Ranking nanobody variants against a Bacteroidota tetratricopeptide repeat protein

A phenylalanine projects from a helix of this Bacteroidota tetratricopeptide repeat protein, and all three binding loops (CDRs) of the starting nanobody gather around its ring.

Target sequence: MSSRLEKLQAFLQENPTDAFLIFALAKEFEKTGDQSRAAAQYEKLVREIPDYVGTYYHFGKLLESMGQAEQAIQMYQAGMEIAKTQGDQHAFSELAGAKLGLTDD

Starting nanobody: QLQLVETGGGLVKPGGSLRLSCVVSGFTSRNYFYAWVRQAPGKELEWVSSITSHSGNTYYEDSVKGRFTISTDNAKNTLYLQMSSLKPEDTAVYYCARLDEFYFDYDYWGQGTQVTVSS

The two are predicted to dock like this:
């Protein structure tokens, strides 16, 4: 059934602020089609661990799939600032490309 | 180009110990996760342990918890799996793998090292 979900939730009980685990849970909810619970986990990451740069790319993509392009652009923009601060050129380029895809039309 | 090379496997008796090493070449400055994944004969791949680069937290599959320890030595670009109290059920090919946090996908795998636990 969702033994991966149960395992992730158990790990989160031991480390409730681990960004990777929250992120993994969001990805698992996306995989099972639960967009609202996925979004809730990404919102938790933005609020509590704003320097976890992967959040902005994946949450942006989820927001696009939910028809919320303006909010997706805001996520990509915020992620670009985080990536720049961290010196993460790869993440910056991916976020910039995603943002450009929504604004260049 | 990133490469992962596992070593340290072998034949060991039940209750014995081994330390697996995974040397990472082509290292980048980006944060990444490493995992040990194993495949027993006739079985599917089974996640064993992970270490997160962002927080340094370690996670273990229930059957190895308390017996296996994952660690890194950044000076040597090496990931370790210290295995103790080995059981026949631990017999498998052990792979190290890198998860790209940004894409959330395993992008590099080692060739595997055989661990055989038998009397």
């Amino acid at each position: 059934m969702s033994s991966r979900l149960e395992k992730l939730q158990a790990f989160l009980q031991e480390n409730p602020t681990d960004a990777f685990l929250i992120f993994a849970l969001a990805k698992e909810f996306e995989k099972t089609g639960d967009q609202s619970r996925a979004a809730a986990q990404y919102e938790k990451l933005v609020r509590e661990i704003p320097d976890y740069v992967g959040t902005y790319y994946h949450f942006g993509k989820l927001l696009e799939s939910m028809g919320q392009a303006e909010q997706a652009i805001q996520m990509y923009q915020a992620g670009m600032e985080i990536a720049k601060t961290q010196g993460d050129q790869h993440a910056f380029s991916e976020l910039a490309g995603a943002k450009l895809g929504l604004t260049d039309d | 180009q990133l490469q992962l090379v596992e070593t340290g496997g072998g034949l060991v008796k039940p209750g014995g110990s081994l330390r697996l090493s995974c040397v990472v070449s082509g290292f980048t400055s980006r944060n990444y996760f490493y995992a040990w994944v194993r495949q027993a004969p006739g079985k599917e791949l089974e996640w064993v342990s992970s270490i997160t680069s962002h927080s340094g937290n370690t996670y273990y599959e229930d059957s190895v918890k308390g017996r296996f320890t994952i660690s890194t030595d950044n000076a040597k670009n090496t990931l370790y799996l210290q295995m103790s109290s080995l059981k026949p059920e631990d017999t498998a090919v052990y792979y190290c793998a890198r998860l790209d946090e940004f894409y959330f996908d395993y992008d590099y795998w080692g060739q595997g090292t055989q661990v055989t636990v038998s009397s």

That residue is target Phe20, numbering each chain sequentially rather than by an antibody scheme. The nanobody's CDR2 also meets target Asp18, while CDR3 reaches target His58, His90 and Glu94. All structures and binding outcomes here are computed estimates, not measurements. Substitutions are always in the nanobody, and each mutant is compared with the parent, the best design so far.

N57K/Y103H ranks lower than the starting design. In the parent, CDR2 Asn57 hydrogen-bonds to target Asp18, and CDR3 Tyr103 to target His90 and Glu94. The mutant cannot be placed reliably, so disruption of these bonds is only a plausible cause.

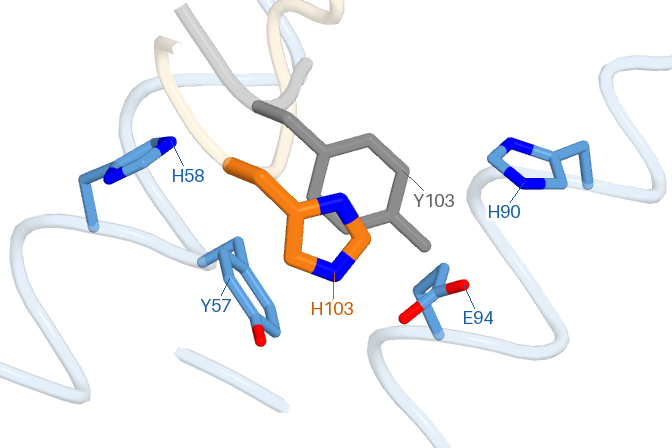
Y103H beside target His90 and Glu94, with the old side chain gray, the new one orange and target residues blue. Only one of the repeated predictions is pictured each time, with dashes for its possible hydrogen bonds; the discussion ignores those that don't recur across predictions.

With Y59A/E101M, the modelled interaction gets weaker. The parent's CDR2 Tyr59 lies against target Phe11, Asn15 and Leu21 and hydrogen-bonds to Asp18, while its CDR3 Glu101 touches target Tyr52. No dependable pose emerges, but alanine is probably too small to stand in for the ring.

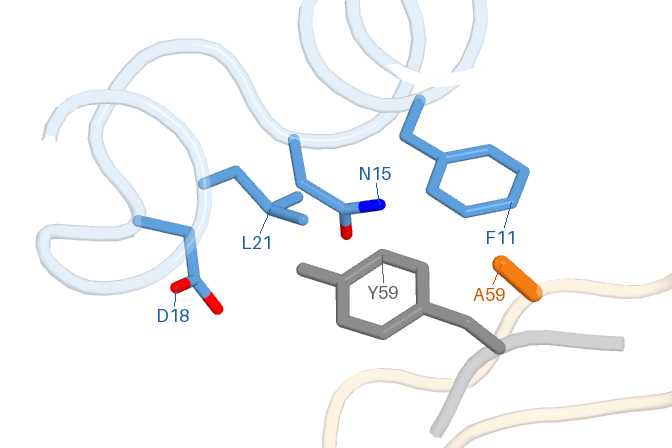
Y59A with target Phe11, Asn15, Asp18 and Leu21.

F33V/Y59W/E101W is predicted to bind more weakly, and its position is uncertain. Valine may cover target Phe20 less well than CDR1 Phe33, or either tryptophan may crowd its site.

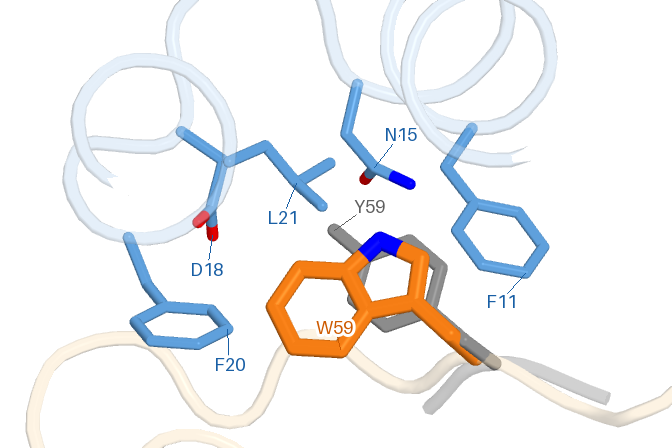
Y59W with target Phe11, Asp18, Phe20 and Leu21.

F33Y/N57Y ranks about level with the parent, which is kept. Nanobody Tyr33 still meets target Phe20, and the new ring at 57 trades a hydrogen bond for packing against target Asn15 and Asp18. That packing may offset lost contacts with target Tyr52 and Glu14.

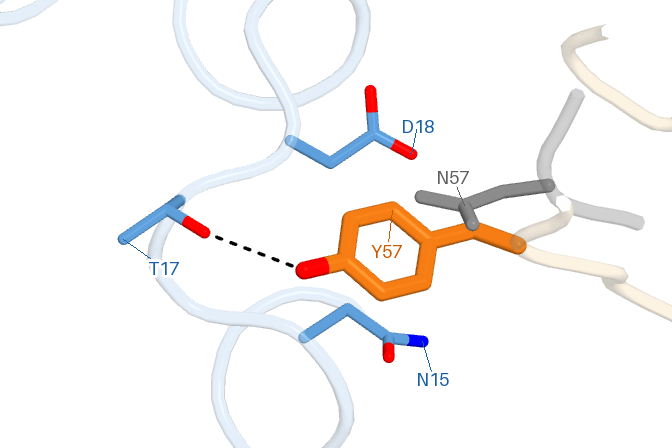
N57Y with target Asn15, Thr17 and Asp18.

F33E/E101Y ranks higher and becomes the parent. Nanobody Glu33 stays against target Phe20 and adds a hydrogen bond to target Tyr52. The new Tyr101 rests on target Phe23, Val53 and Gly54, hydrogen-bonds to Asp88 and bonds through its backbone to His58. A ring with a polar tip seems to suit this mixed surface, although either substitution could drive the gain. Nanobody Tyr103 meanwhile loses contact with target His90.

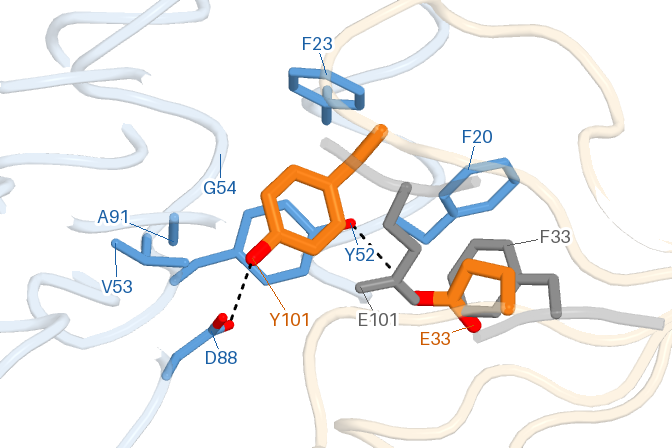
F33E/E101Y with target Phe20, Phe23, Tyr52, Val53 and Asp88.

For Y101E/F102M/F104Y, all in CDR3, predicted binding is weaker. Nanobody Met102 keeps the backbone bond to target His58, and nanobody Tyr104 adds a hydrogen bond to target Arg4. Glutamate at 101, however, loses the bond to target Asp88 and brings a like charge toward it, a possible reason for the drop.

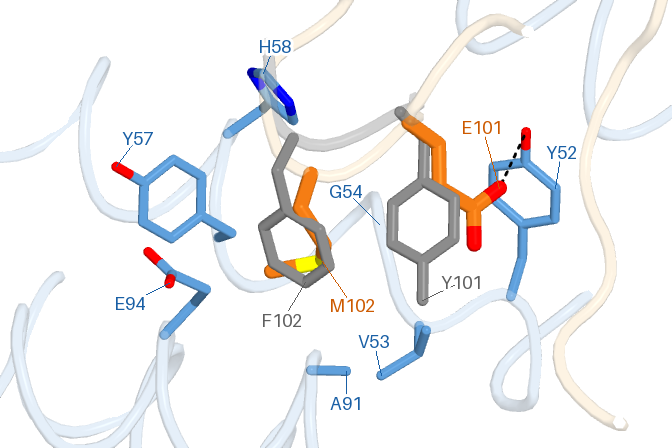
Y101E/F102M with target Tyr52, Gly54, Tyr57 and His58.

E33L/Y101E/F102M ranks far lower, with no trustworthy pose. It removes the side chains that hydrogen-bond to target Tyr52 and Asp88, and losing both together may be too costly.

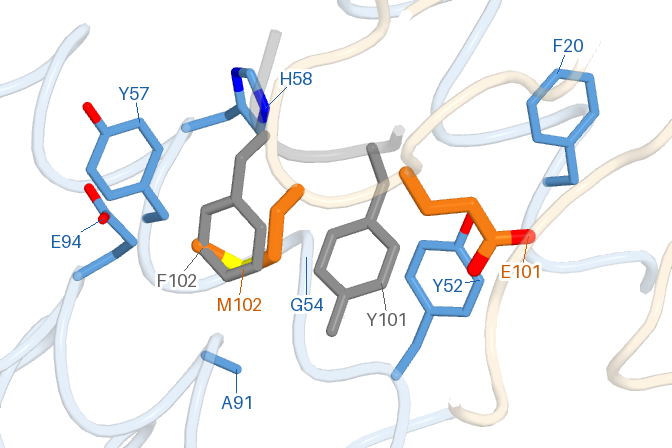
Y101E/F102M with target Phe20, Tyr52, Tyr57 and His58.

E33L/F102M/F104Y is predicted to bind more tightly and is carried forward. Nanobody Leu33 gives up the bond to target Tyr52 but offers target Phe20 a nonpolar partner. Flexible Met102 takes over the old ring's contacts with target Tyr57, His90, Ala91 and Glu94, while the tyrosine at 104 keeps its predecessor's packing and reaches target Arg4. Each substitution has already appeared in a lower-ranked mutant containing Y101E, which suggests that keeping nanobody Tyr101 matters.

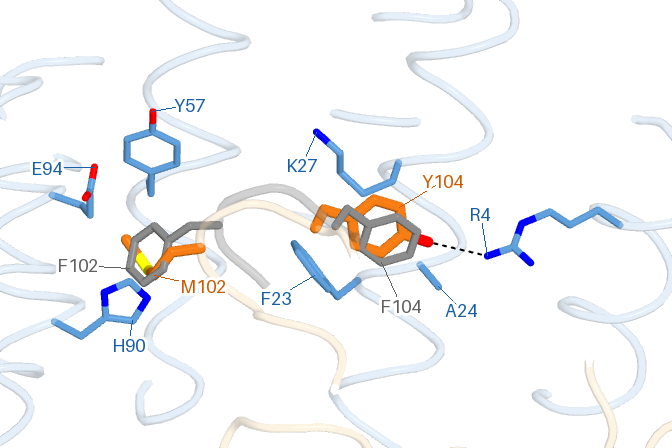
F102M/F104Y with target Arg4, Phe23, Lys27, Tyr57 and Glu94.

N31Y/M102F/Y103D weakens the modelled interaction. In CDR1, Tyr31 keeps a hydrogen bond to target Gln86 and adds packing against target Tyr52 and Val53. But phenylalanine at 102 lacks methionine's contacts with target Tyr57, His58 and Ala91, and aspartate at 103 finds no lasting partner, perhaps because it is short and repelled by target Glu94.

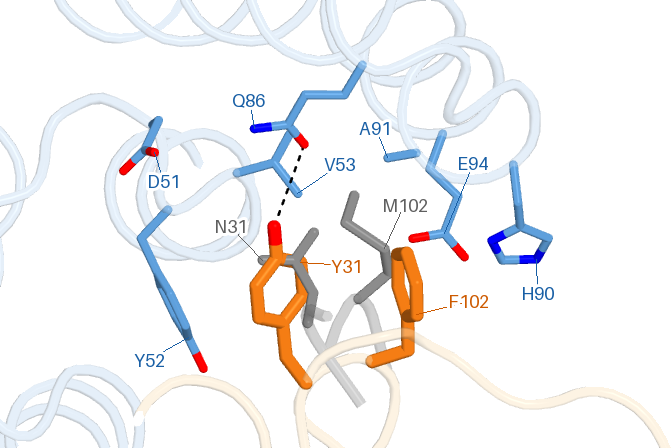
N31Y/M102F with target Tyr52, Val53, Gln86, His90 and Glu94.

Y59I/M102Y is predicted to bind much more weakly. Isoleucine cannot reproduce nanobody Tyr59's hydrogen bonds to target Asn15 and Asp18, and tyrosine may fit poorly where methionine lay. Without a settled pose, both explanations are tentative.

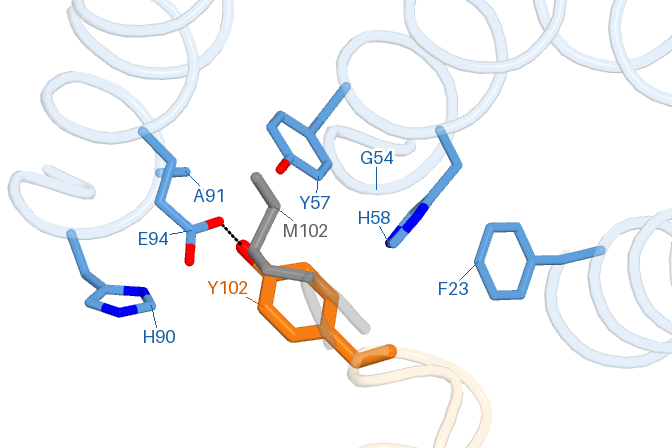
M102Y with target Tyr57, His58, His90, Ala91 and Glu94.

With Y59R/L99F, the modelled interaction gets stronger, and this mutant becomes the parent. Nanobody Arg59 preserves packing against target Phe11 and Leu21 while forming a salt bridge with Asp18, a natural use of its long stem and charged tip. In CDR3, Phe99 replaces leucine against target Phe20, as nanobody Tyr104 leaves that ring. The charge pair, the aromatic pairing or both may account for the gain.

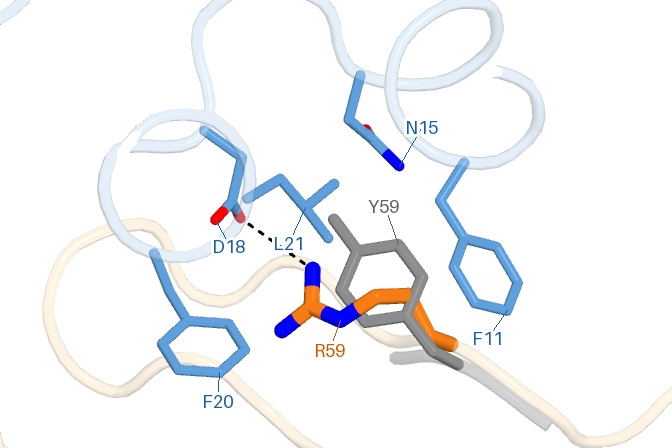
Y59R with target Phe11, Asp18 and Leu21.

S29L/N57R ranks far lower and yields no reliable complex. CDR1 Ser29 only grazes target Asp88 in the parent, whereas nanobody Asn57 sits against target Asn15 and bonds to Asp18. Arginine at 57 is therefore the likelier cause, possibly by crowding nanobody Arg59 with more bulk and positive charge.

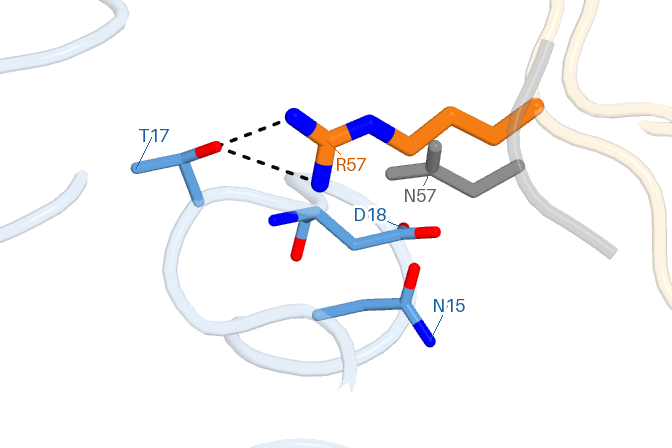
N57R with target Asn15, Thr17 and Asp18.

Predicted binding weakens with D100N/Y103Q. The parent's CDR3 Asp100 hydrogen-bonds to target His90, and its Tyr103 leans on that histidine while bonding to target Glu94. Asparagine holds no stable contact and glutamine merely brushes the histidine, so this part of the interface appears to loosen.

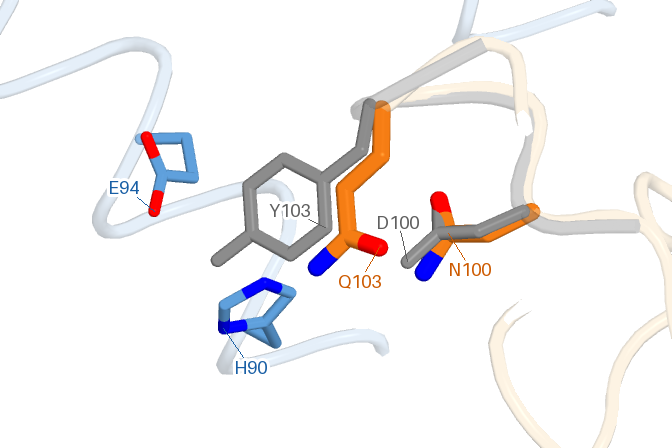
D100N/Y103Q with target His90 and Glu94.

R59L/Y101W ranks lower. Leucine still touches target Phe11 and Leu21 but forfeits the salt bridge to Asp18. Tryptophan adds packing against target Gly54 and Ala91 but loses the hydrogen bond to Asp88. The extra nonpolar contact apparently does not repay the polar losses.

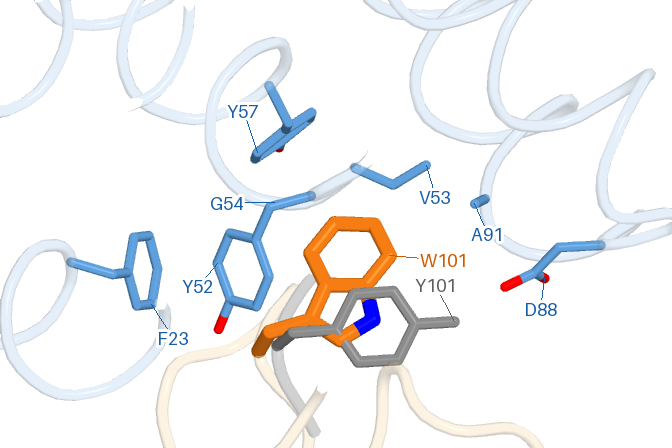
Y101W with target Val53, Gly54, Asp88 and Ala91.

For L33Y/N57R/Y104F, the modelled interaction gets much weaker, and the pose is unresolved. The parent's Leu33 meets target Phe20, and its Tyr104 meets target Phe23, Ala24 and Lys27. Earlier designs accommodate tyrosine at 33 and phenylalanine at 104, so suspicion again falls on arginine replacing the asparagine that bonds to target Asp18.

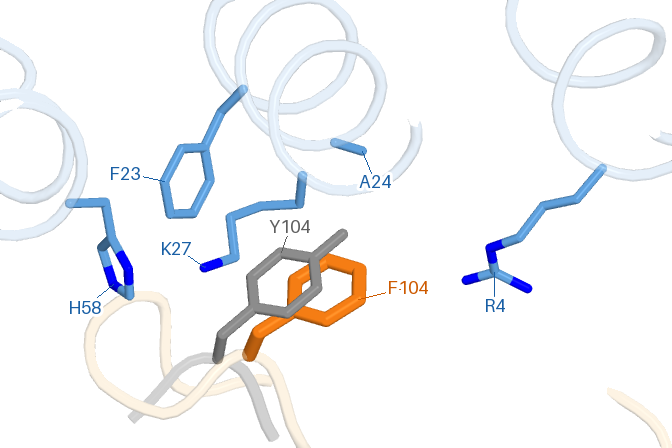
Y104F, laid onto the parent's pose, with target Arg4, Phe23, Ala24 and Lys27.

R59G/Y101F/Y103L is predicted to bind far more weakly. It strips away the groups that pair with target Asp18, Asp88 and Glu94. Their combined loss is a reasonable explanation, though there is no firm structure to check it against.

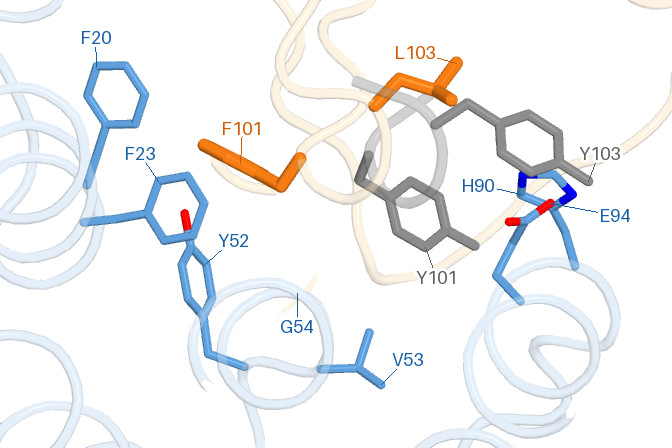
Y101F/Y103L with target Phe23, Val53, His90 and Glu94.

The best design overall is the parent formed by Y59R/L99F. It differs from the start by F33L/Y59R/L99F/E101Y/F102M/F104Y, ranks far higher, and has a confidently predicted interface.

Final nanobody: QLQLVETGGGLVKPGGSLRLSCVVSGFTSRNYLYAWVRQAPGKELEWVSSITSHSGNTRYEDSVKGRFTISTDNAKNTLYLQMSSLKPEDTAVYYCARFDYMYYDYDYWGQGTQVTVSS

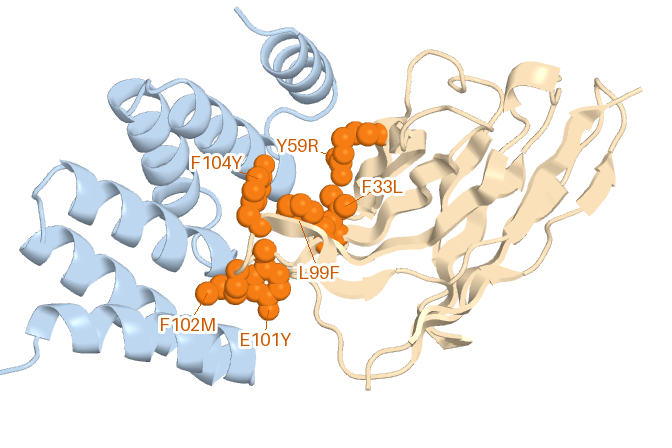
The whole final complex, with the target pale blue, the nanobody pale orange and side chains that differ from the start as orange spheres.

Against this target, the predictions favor nonpolar packing combined with well-placed partners for its acidic residues. Target Phe20 is well served by nanobody Leu33 and Phe99, though position 33 accepts varied side chains. Around target Asp18, the favored CDR2 has small hydrogen-bonding residues at 52, 55 and 57, plus a side chain at 59 that both packs and bonds, as arginine or tyrosine does. In CDR3, the predictions favor Asp100 for target His90, tyrosines at 101 and 103 for target Asp88 and Glu94, a hydrophobic residue such as methionine at 102, and an aromatic ring at 104.

They disfavor lysine or arginine at 57 despite the nearby acid, nonpolar replacements at 59, and giving up either tyrosine at 101 or 103. Because every mutant combines substitutions, these preferences are inferred from patterns across the series.